# Mutations in a minibinder against Arcve_1935

The target was the UPF0235 protein Arcve_1935 from Archaeoglobales.

Target sequence: MKIRDAIKAASNGVYISIEVTPNSKQSCVYGYNEWRKSIAVRVKAPPKGGKANAEIVELFSKIFRKKVEIVKGHTSSQKVIFVHSASPQEVESLLVKSLEK

Starting binder sequence: SREERRERMIDELNRRLDAIERLLRQGAEKRRLRRLIRDLYEKGRRSDALSARDIRVFARQLEQLFRRVNQ

In silico complex, binder last:
């Protein structure tokens, strides 16, 4: 099963589909949801109040060392983020490394 | 085409999955949520538009949702 299916190339970066589990003990990438074709992500923040979204942006900005924003699903567990100035290969490689921890 | 039928079925299943997830967030009764999940599984399993692999992957998705309901 390829995590590449969660990644869509764009002219100045990539979109990544993610599924977020809030109220967790850790903030991390932890798996892949094959049905949703989405990267599985845990965050500590509760689902409401915008804190989960900020934590997501912070987490992925650190993983990719790039600017990250949420572009879809601001109030949903199914979200799309945009990673600026990144290639699909670069993003896939870093996600694989994150999952190996 | 066969792929178009598959895509339409997946879209329908996801719409229903999204609705169940919304009900869970709203605090719907657990027995109702369990029944909805079981009905959704049967709909996917009986589909002639999905491969055996598709149905297996869908079942895993529903197992995860079922665990969340029982938390």
């Amino acid at each position: 099963m390829k995590i590449r299916d969660a990644i869509k190339a764009a002219s100045n970066g990539v979109y990544i589909s993610i599924e977020v589990t809030p109220n967790s003990k850790q903030s991390c990438v932890y798996g892949y949801n094959e049905w949703r074709k989405s990267i599985a992500v845990r965050v500590k923040a509760p689902p409401k109040g915008g804190k989960a979204n900020a934590e997501i942006v912070e987490l992925f900005s650190k993983i990719f060392r790039k600017k990250v924003e949420i572009v879809k699903g601001h109030t949903s567990s199914q979200k799309v983020i945009f990673v600026h100035s990144a290639s699909p290969q670069e993003v896939e490689s870093l996600l694989v490394k994150s999952l190996e921890k | 085409s066969r792929e178009e039928r598959r895509e339409r079925m997946i879209d329908e299943l996801n719409r229903r999955l999204d609705a169940i997830e919304r009900l869970l967030r709203q605090g719907a009764e657990k027995r109702r949520l369990r029944r909805l999940i079981r009905d959704l599984y049967e709909k996917g399993r009986r589909s002639d538009a999905l491969s055996a692999r598709d149905i297996r992957v869908f079942a895993r998705q529903l197992e995860q949702l079922f665990r969340r309901v029982n938390q």

All structures and binding effects described here were computed, and however plausible, none was measured.

## Design 1: R60N

The mutation R60N, in helix 3 of the binder, was predicted to be strongly deleterious. Arg60 had formed a salt bridge with Glu34 in a target loop, whereas the shorter, uncharged asparagine found no stable partner. Binder Leu17 also lost its packing against target Arg36. The missing charge pair was the likeliest cause, and the starting sequence remained the working design.

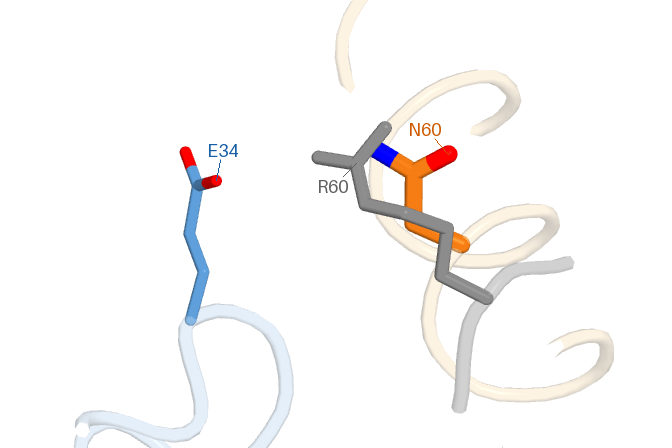
R60N beside target Glu34, with the old side chain in gray, the new one in orange and the target's residues in blue. Throughout, dashed lines are the polar contacts of just the one model drawn; the description keeps to bonds found in a majority of the models.

## Design 2: I10V/D18Q

Predicted affinity decreased sharply with I10V/D18Q in helix 1. Ile10 had rested against target Trp35, and Asp18 had paired with target Arg36. With the first shortened and the second neutralized, the binder could not be placed reliably on the target. Either mutation could have been responsible, and both were dropped.

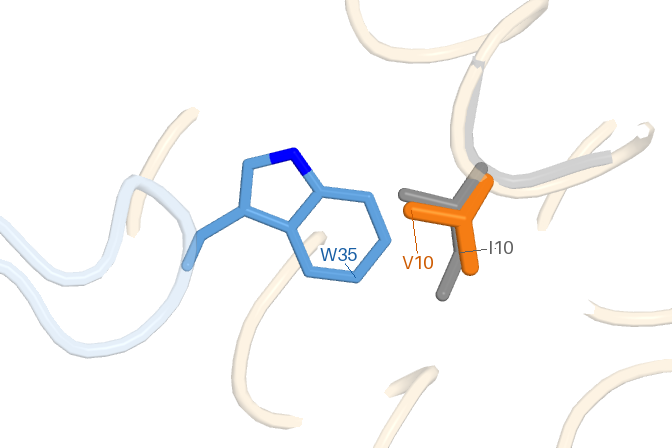
I10V near target Trp35, with the variant laid onto the earlier design's pose.

## Design 3: E21D

E21D, in helix 1, was predicted to weaken binding. Glu21 had formed a salt bridge with target Arg36, despite lying near the like charge of target Glu19. Aspartate only grazed target Ser77, probably because it was too short to reach the arginine. Binder Asn14 gained packing against Arg36, but the mutation was not kept.

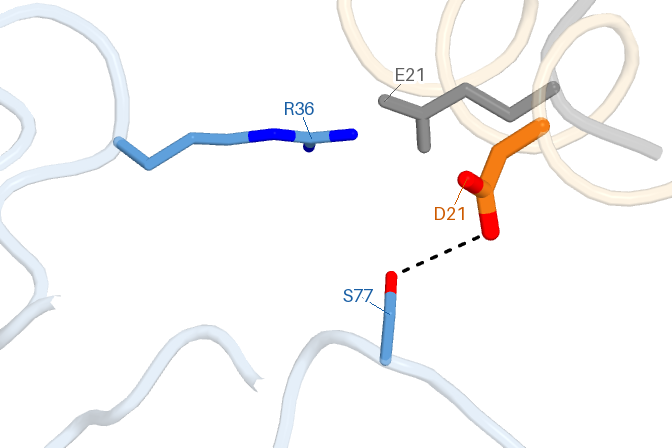
E21D with target Arg36 and Ser77.

## Design 4: R53V/Q64E

The helix 3 pair R53V/Q64E was predicted to be harmful. Arg53 had formed a salt bridge with target Glu34, and Gln64 had brushed target Asn33, while neither replacement held a steady contact. Losing a positive charge beside Glu34 was a plausible cause, although the mutations were not separated. The working design stayed unchanged.

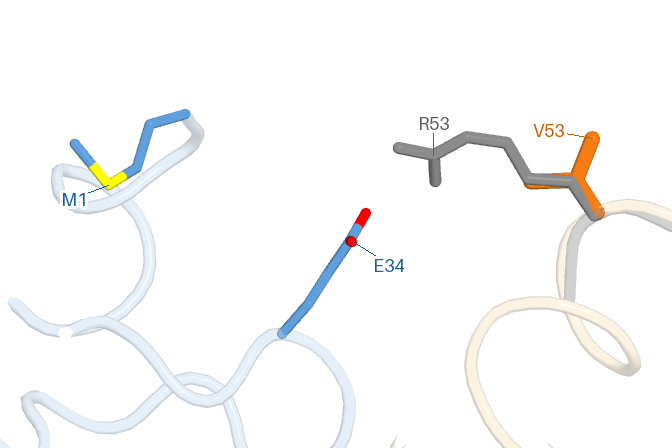
R53V with target Met1 and Glu34.

## Design 5: V57I

V57I, in helix 3, was predicted to be neutral. Isoleucine lay against target Glu34 and Trp35 just as valine had. The site apparently had room for a slightly larger branched side chain but gained nothing from it, so Val57 stayed.

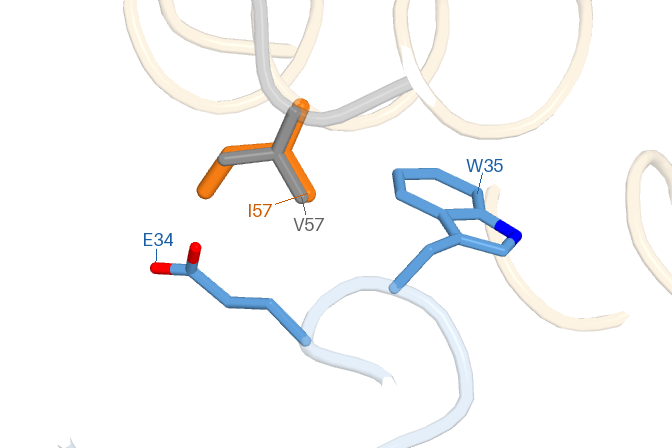
V57I with target Glu34 and Trp35.

## Design 6: N14D/F58Y

Together, N14D/F58Y were predicted to be severely damaging. Both original residues had engaged target Trp35, Asn14 by a hydrogen bond from helix 1 and Phe58 by packing from helix 3. The variant had no dependable binding pose. A new charge or hydroxyl may have fitted poorly beside the tryptophan, and the pair was discarded.

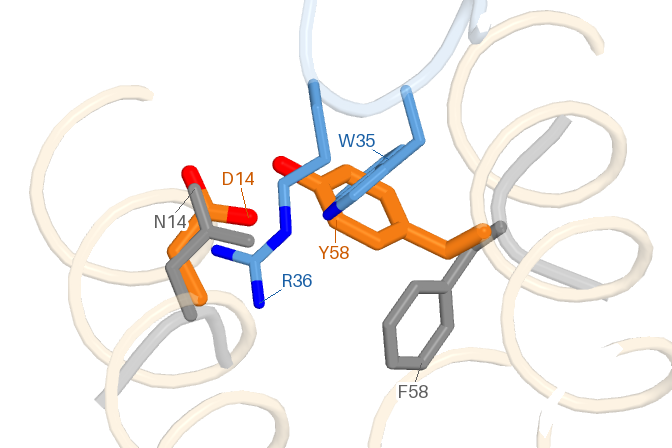
N14D/F58Y near target Trp35 and Arg36, superimposed on the earlier design's pose.

## Design 7: Q61Y

With Q61Y in helix 3, predicted affinity increased. Gln61 had hydrogen-bonded to target Asn33 and leaned on Trp35. Tyrosine packed against target Glu19, Asn33, Trp35 and Arg36, and made hydrogen bonds to Glu19 and Arg36. A broad ring with a polar tip seemed well suited to this partly aromatic, partly charged patch. This became the working design.

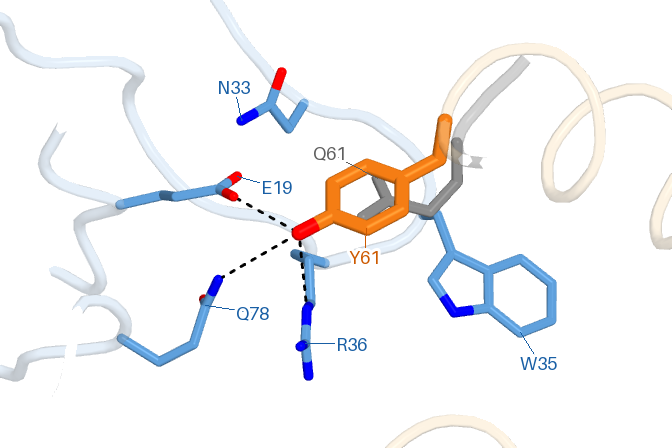
Q61Y among target Glu19, Asn33, Trp35, Arg36 and Gln78.

## Design 8: L13M/L17V

L13M/L17V, in helix 1, was predicted to be deleterious. Met13 preserved leucine's contact with target Trp35, but Val17 scarcely reached target Arg36, against which Leu17 had packed. Binder Asn14 picked up packing on Arg36. The shorter valine or the more flexible methionine could have carried the cost, and both leucines were retained.

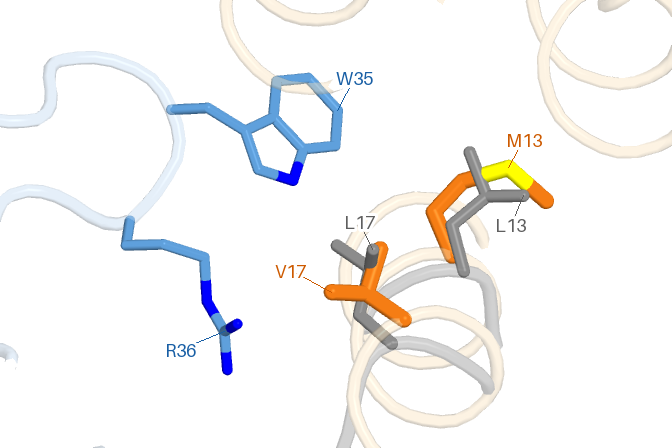
L13M/L17V with target Trp35 and Arg36.

## Design 9: L24Y

The helix 1 mutation L24Y was predicted to be harmless, with no gain. Neither leucine nor tyrosine made a lasting contact with the target, so the ring presumably had little to act on. The working design kept Leu24.

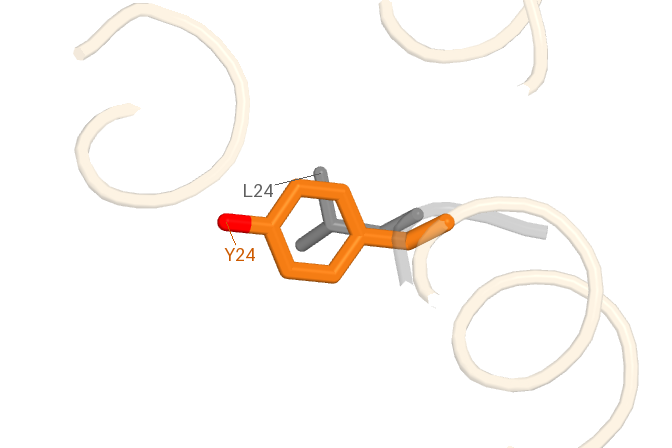
L24Y, with no target residue close enough to be drawn.

## Design 10: Y61F

Y61F was predicted to weaken binding greatly. Phenylalanine still packed against target Asn33, Trp35 and Arg36, but it lost the hydrogen bonds to Glu19 and Arg36 and the packing on Glu19. Binder Leu17 also stopped packing on Arg36. Since only a hydroxyl had been removed, much of tyrosine's value appeared to lie in that group. Tyr61 stayed.

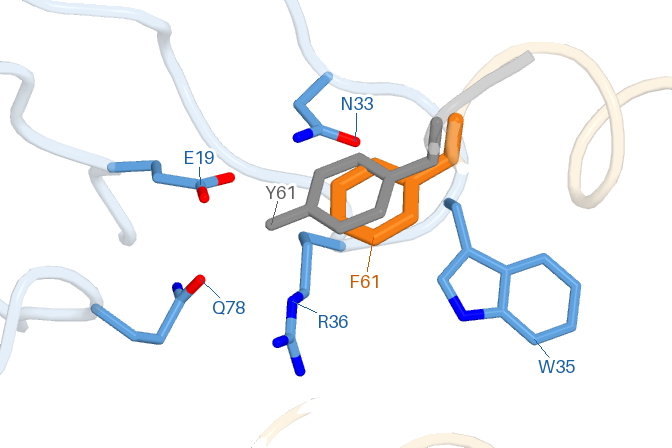
Y61F among target Glu19, Asn33, Trp35, Arg36 and Gln78.

## Design 11: E21L/R25N

E21L/R25N, in helix 1, was predicted to be advantageous. In the working design, Glu21 no longer bridged to target Arg36 but still sat near the negative Glu19. Leucine removed that charge and lightly touched target Glu19, Arg36 and Ser77. Arg25 had only skimmed target Pro47, Thr75 and Ser77, whereas Asn25 packed against Pro47 and hydrogen-bonded to Ser77.

Relief of repulsion, a closer fit to the loops, or both could have explained the gain, which came even though binder Tyr61 lost its hydrogen bond to Arg36. Both mutations joined Q61Y in the working design.

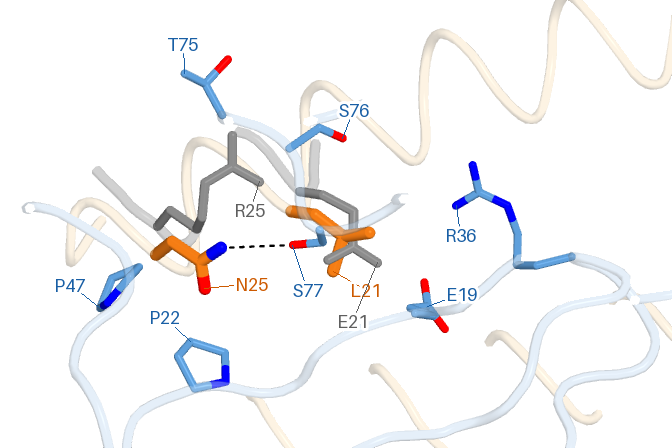
E21L/R25N with target Glu19, Arg36, Pro47, Ser77 and their neighbors.

## Design 12: V57A

Predicted affinity decreased with V57A. Alanine still contacted target Glu34 and Trp35, while binder Asn25, on another helix, lost its hydrogen bond to target Ser77. The smaller side chain may have filled the site less well and let the binder shift. Valine was retained.

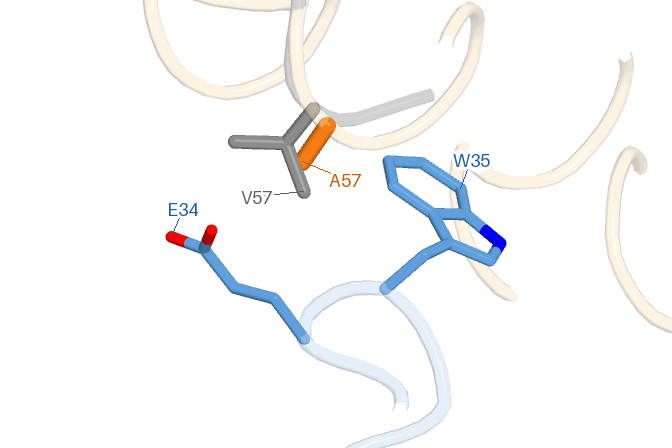
V57A with target Glu34 and Trp35.

## Design 13: L24Y/V57A

The combination L24Y/V57A was predicted to be very harmful. Tyr24 made only glancing contact with target Thr21, and Ala57 kept valine's contact with target Glu34 but lost Trp35. The penalty exceeded that of V57A alone, suggesting that Tyr24, neutral in an earlier background, carried a cost in this one. Neither mutation was adopted.

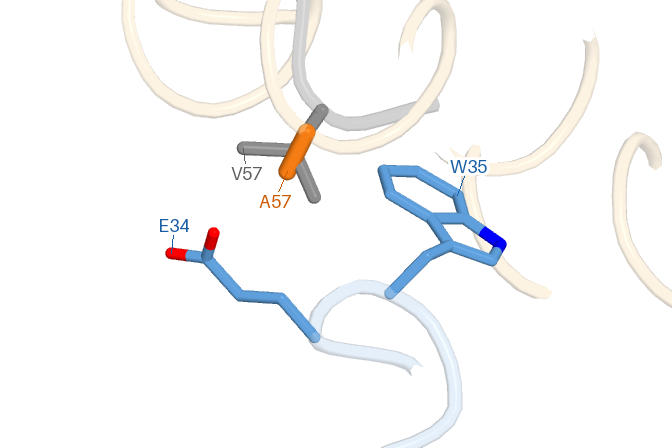
V57A from the L24Y/V57A design, with target Glu34 and Trp35.

## Design 14: N14F

N14F was predicted to be highly deleterious. Asn14 had hydrogen-bonded to target Trp35 and packed against Arg36, and with phenylalanine no convincing pose emerged. The bulky ring could not supply that hydrogen bond and may also have crowded the loop. Asn14 was kept.

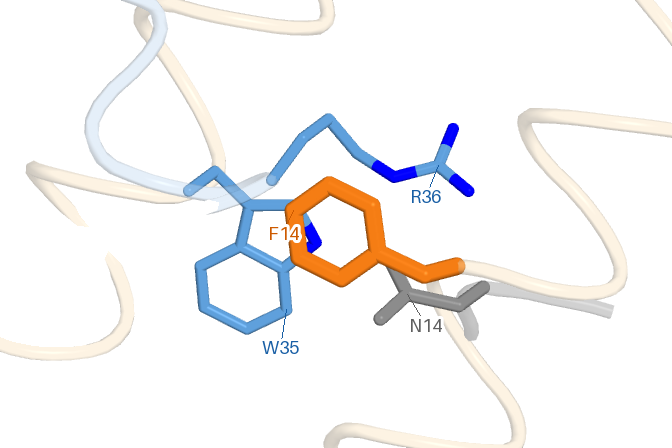
N14F near target Trp35 and Arg36, overlaid on the earlier design's pose.

## Design 15: N25E/R60E

Binding was predicted to weaken with N25E/R60E. Glu25 only brushed target Pro47 and Ser77, giving up asparagine's packing and hydrogen bond. Glu60 lost arginine's salt bridge to target Glu34 and found no other partner. Either loss could have contributed, and the working design was unchanged.

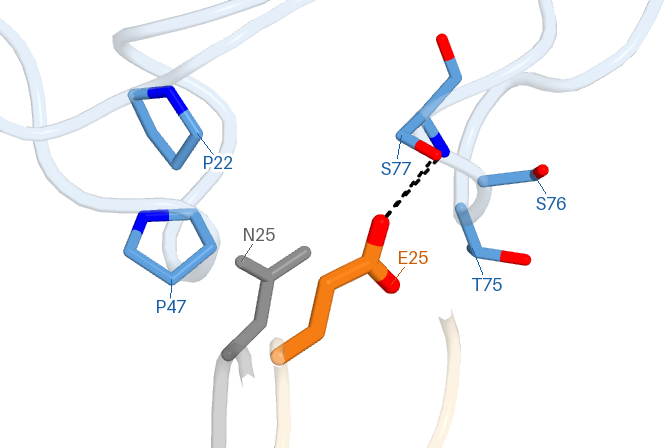
N25E with target Pro22, Pro47, Thr75, Ser76 and Ser77.

## Design 16: N14Q/R60N

For N14Q/R60N, predicted affinity decreased steeply. Gln14 kept a hydrogen bond to target Trp35, packed against it, and added hydrogen bonds to its backbone and to Arg36. However, Asn60 lost the salt bridge to target Glu34, and binder Asn25 lost its bond to target Ser77.

R60N alone had already been very costly in the starting sequence, so it may have accounted for this result, leaving the effect of glutamine uncertain. The added contacts did not rescue the design, and it was set aside.

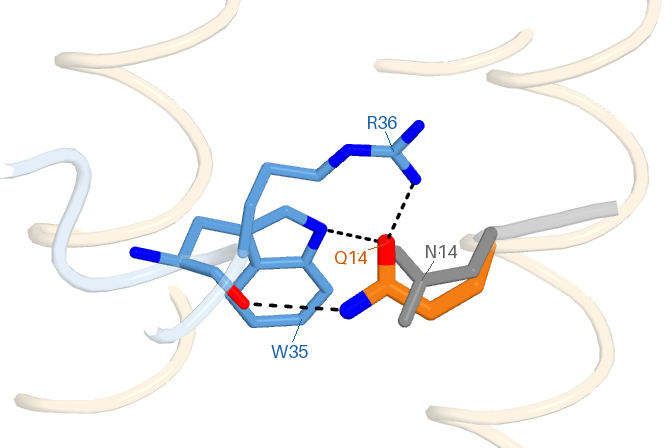
N14Q with target Trp35 and Arg36.

## Design 17: D18N

D18N, in helix 1, was predicted to be severely damaging. Asp18 had formed a salt bridge with target Arg36, and the variant could not be positioned with confidence. Because asparagine nearly matched aspartate in size, the result pointed to the negative charge as the key feature, consistent with I10V/D18Q. Asp18 remained.

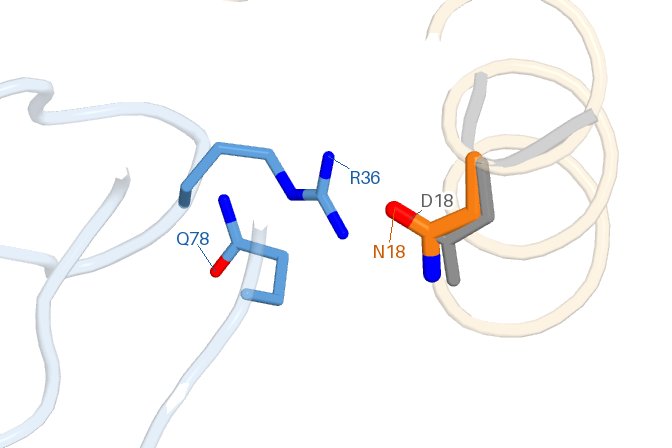
D18N near target Arg36 and Gln78, with the variant placed on the earlier design's pose.

## Design 18: L36M/Q64D

L36M/Q64D was predicted to be beneficial. Binder position 36, in helix 2, had no steady target contact as either leucine or methionine. In helix 3, Gln64 had only grazed target Asn33, whereas Asp64 packed against target Tyr30 and hydrogen-bonded to it. Binder Leu21 also settled against target Ser77, and binder Arg68 gained packing and a salt bridge with target Glu19.

Aspartate, a good acceptor for a tyrosine hydroxyl, offered one explanation, but an indirect effect of Met36 could not be excluded. Both mutations entered the working design.

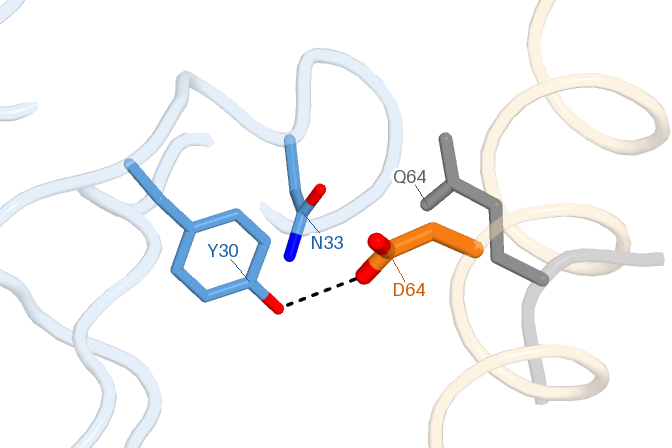
Q64D with target Tyr30 and Asn33.

## The final design: E21L/R25N/L36M/Q61Y/Q64D

Design 18 was the best overall. It was predicted to bind far more strongly than the starting sequence, and its interface was modelled with confidence.

Final binder sequence: SREERRERMIDELNRRLDAILRLLNQGAEKRRLRRMIRDLYEKGRRSDALSARDIRVFARYLEDLFRRVNQ

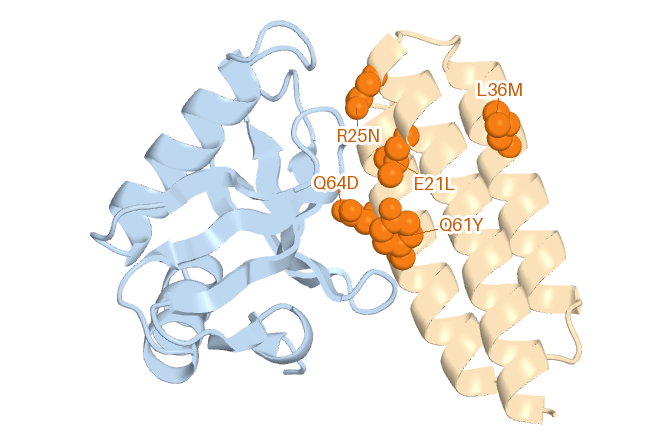
The whole final complex, with the target in pale blue, the binder in pale orange and the side chains that differ from the start as orange spheres.

## What this target wanted from a binder

The predictions favored a binder whose helices 1 and 3 gathered around the target loop of Glu34, Trp35 and Arg36. Binder Ile10, Leu13, Val57 and Phe58 gave Trp35 hydrophobic surroundings, and Asn14 supplied a hydrogen bond. Position 57 accepted valine or isoleucine. The charged residues flanking the tryptophan were best met by opposite charges, with binder Arg53 and Arg60 facing Glu34 and binder Asp18 facing Arg36. Single mutations supported this most directly for Arg60 and Asp18.

Beyond that loop, the predictions favored tyrosine at binder position 61, with its ring on the loop and its hydroxyl available to target Glu19. The best design also placed an uncharged Leu21 against target Ser77, a short polar Asn25 against Pro47 and Ser77, and Asp64 against Tyr30, although each arrived with a second mutation and none was tested alone. Binder Arg68, never mutated, extended the interface to target Glu19 and Thr21.

The changes to avoid, according to the predictions, were removing the charge of binder Asp18 or Arg60, putting a bulky ring at position 14, shrinking Val57 to alanine and stripping the hydroxyl from Tyr61. Even close chemical relatives were poor substitutes when they lacked the particular group that met the target.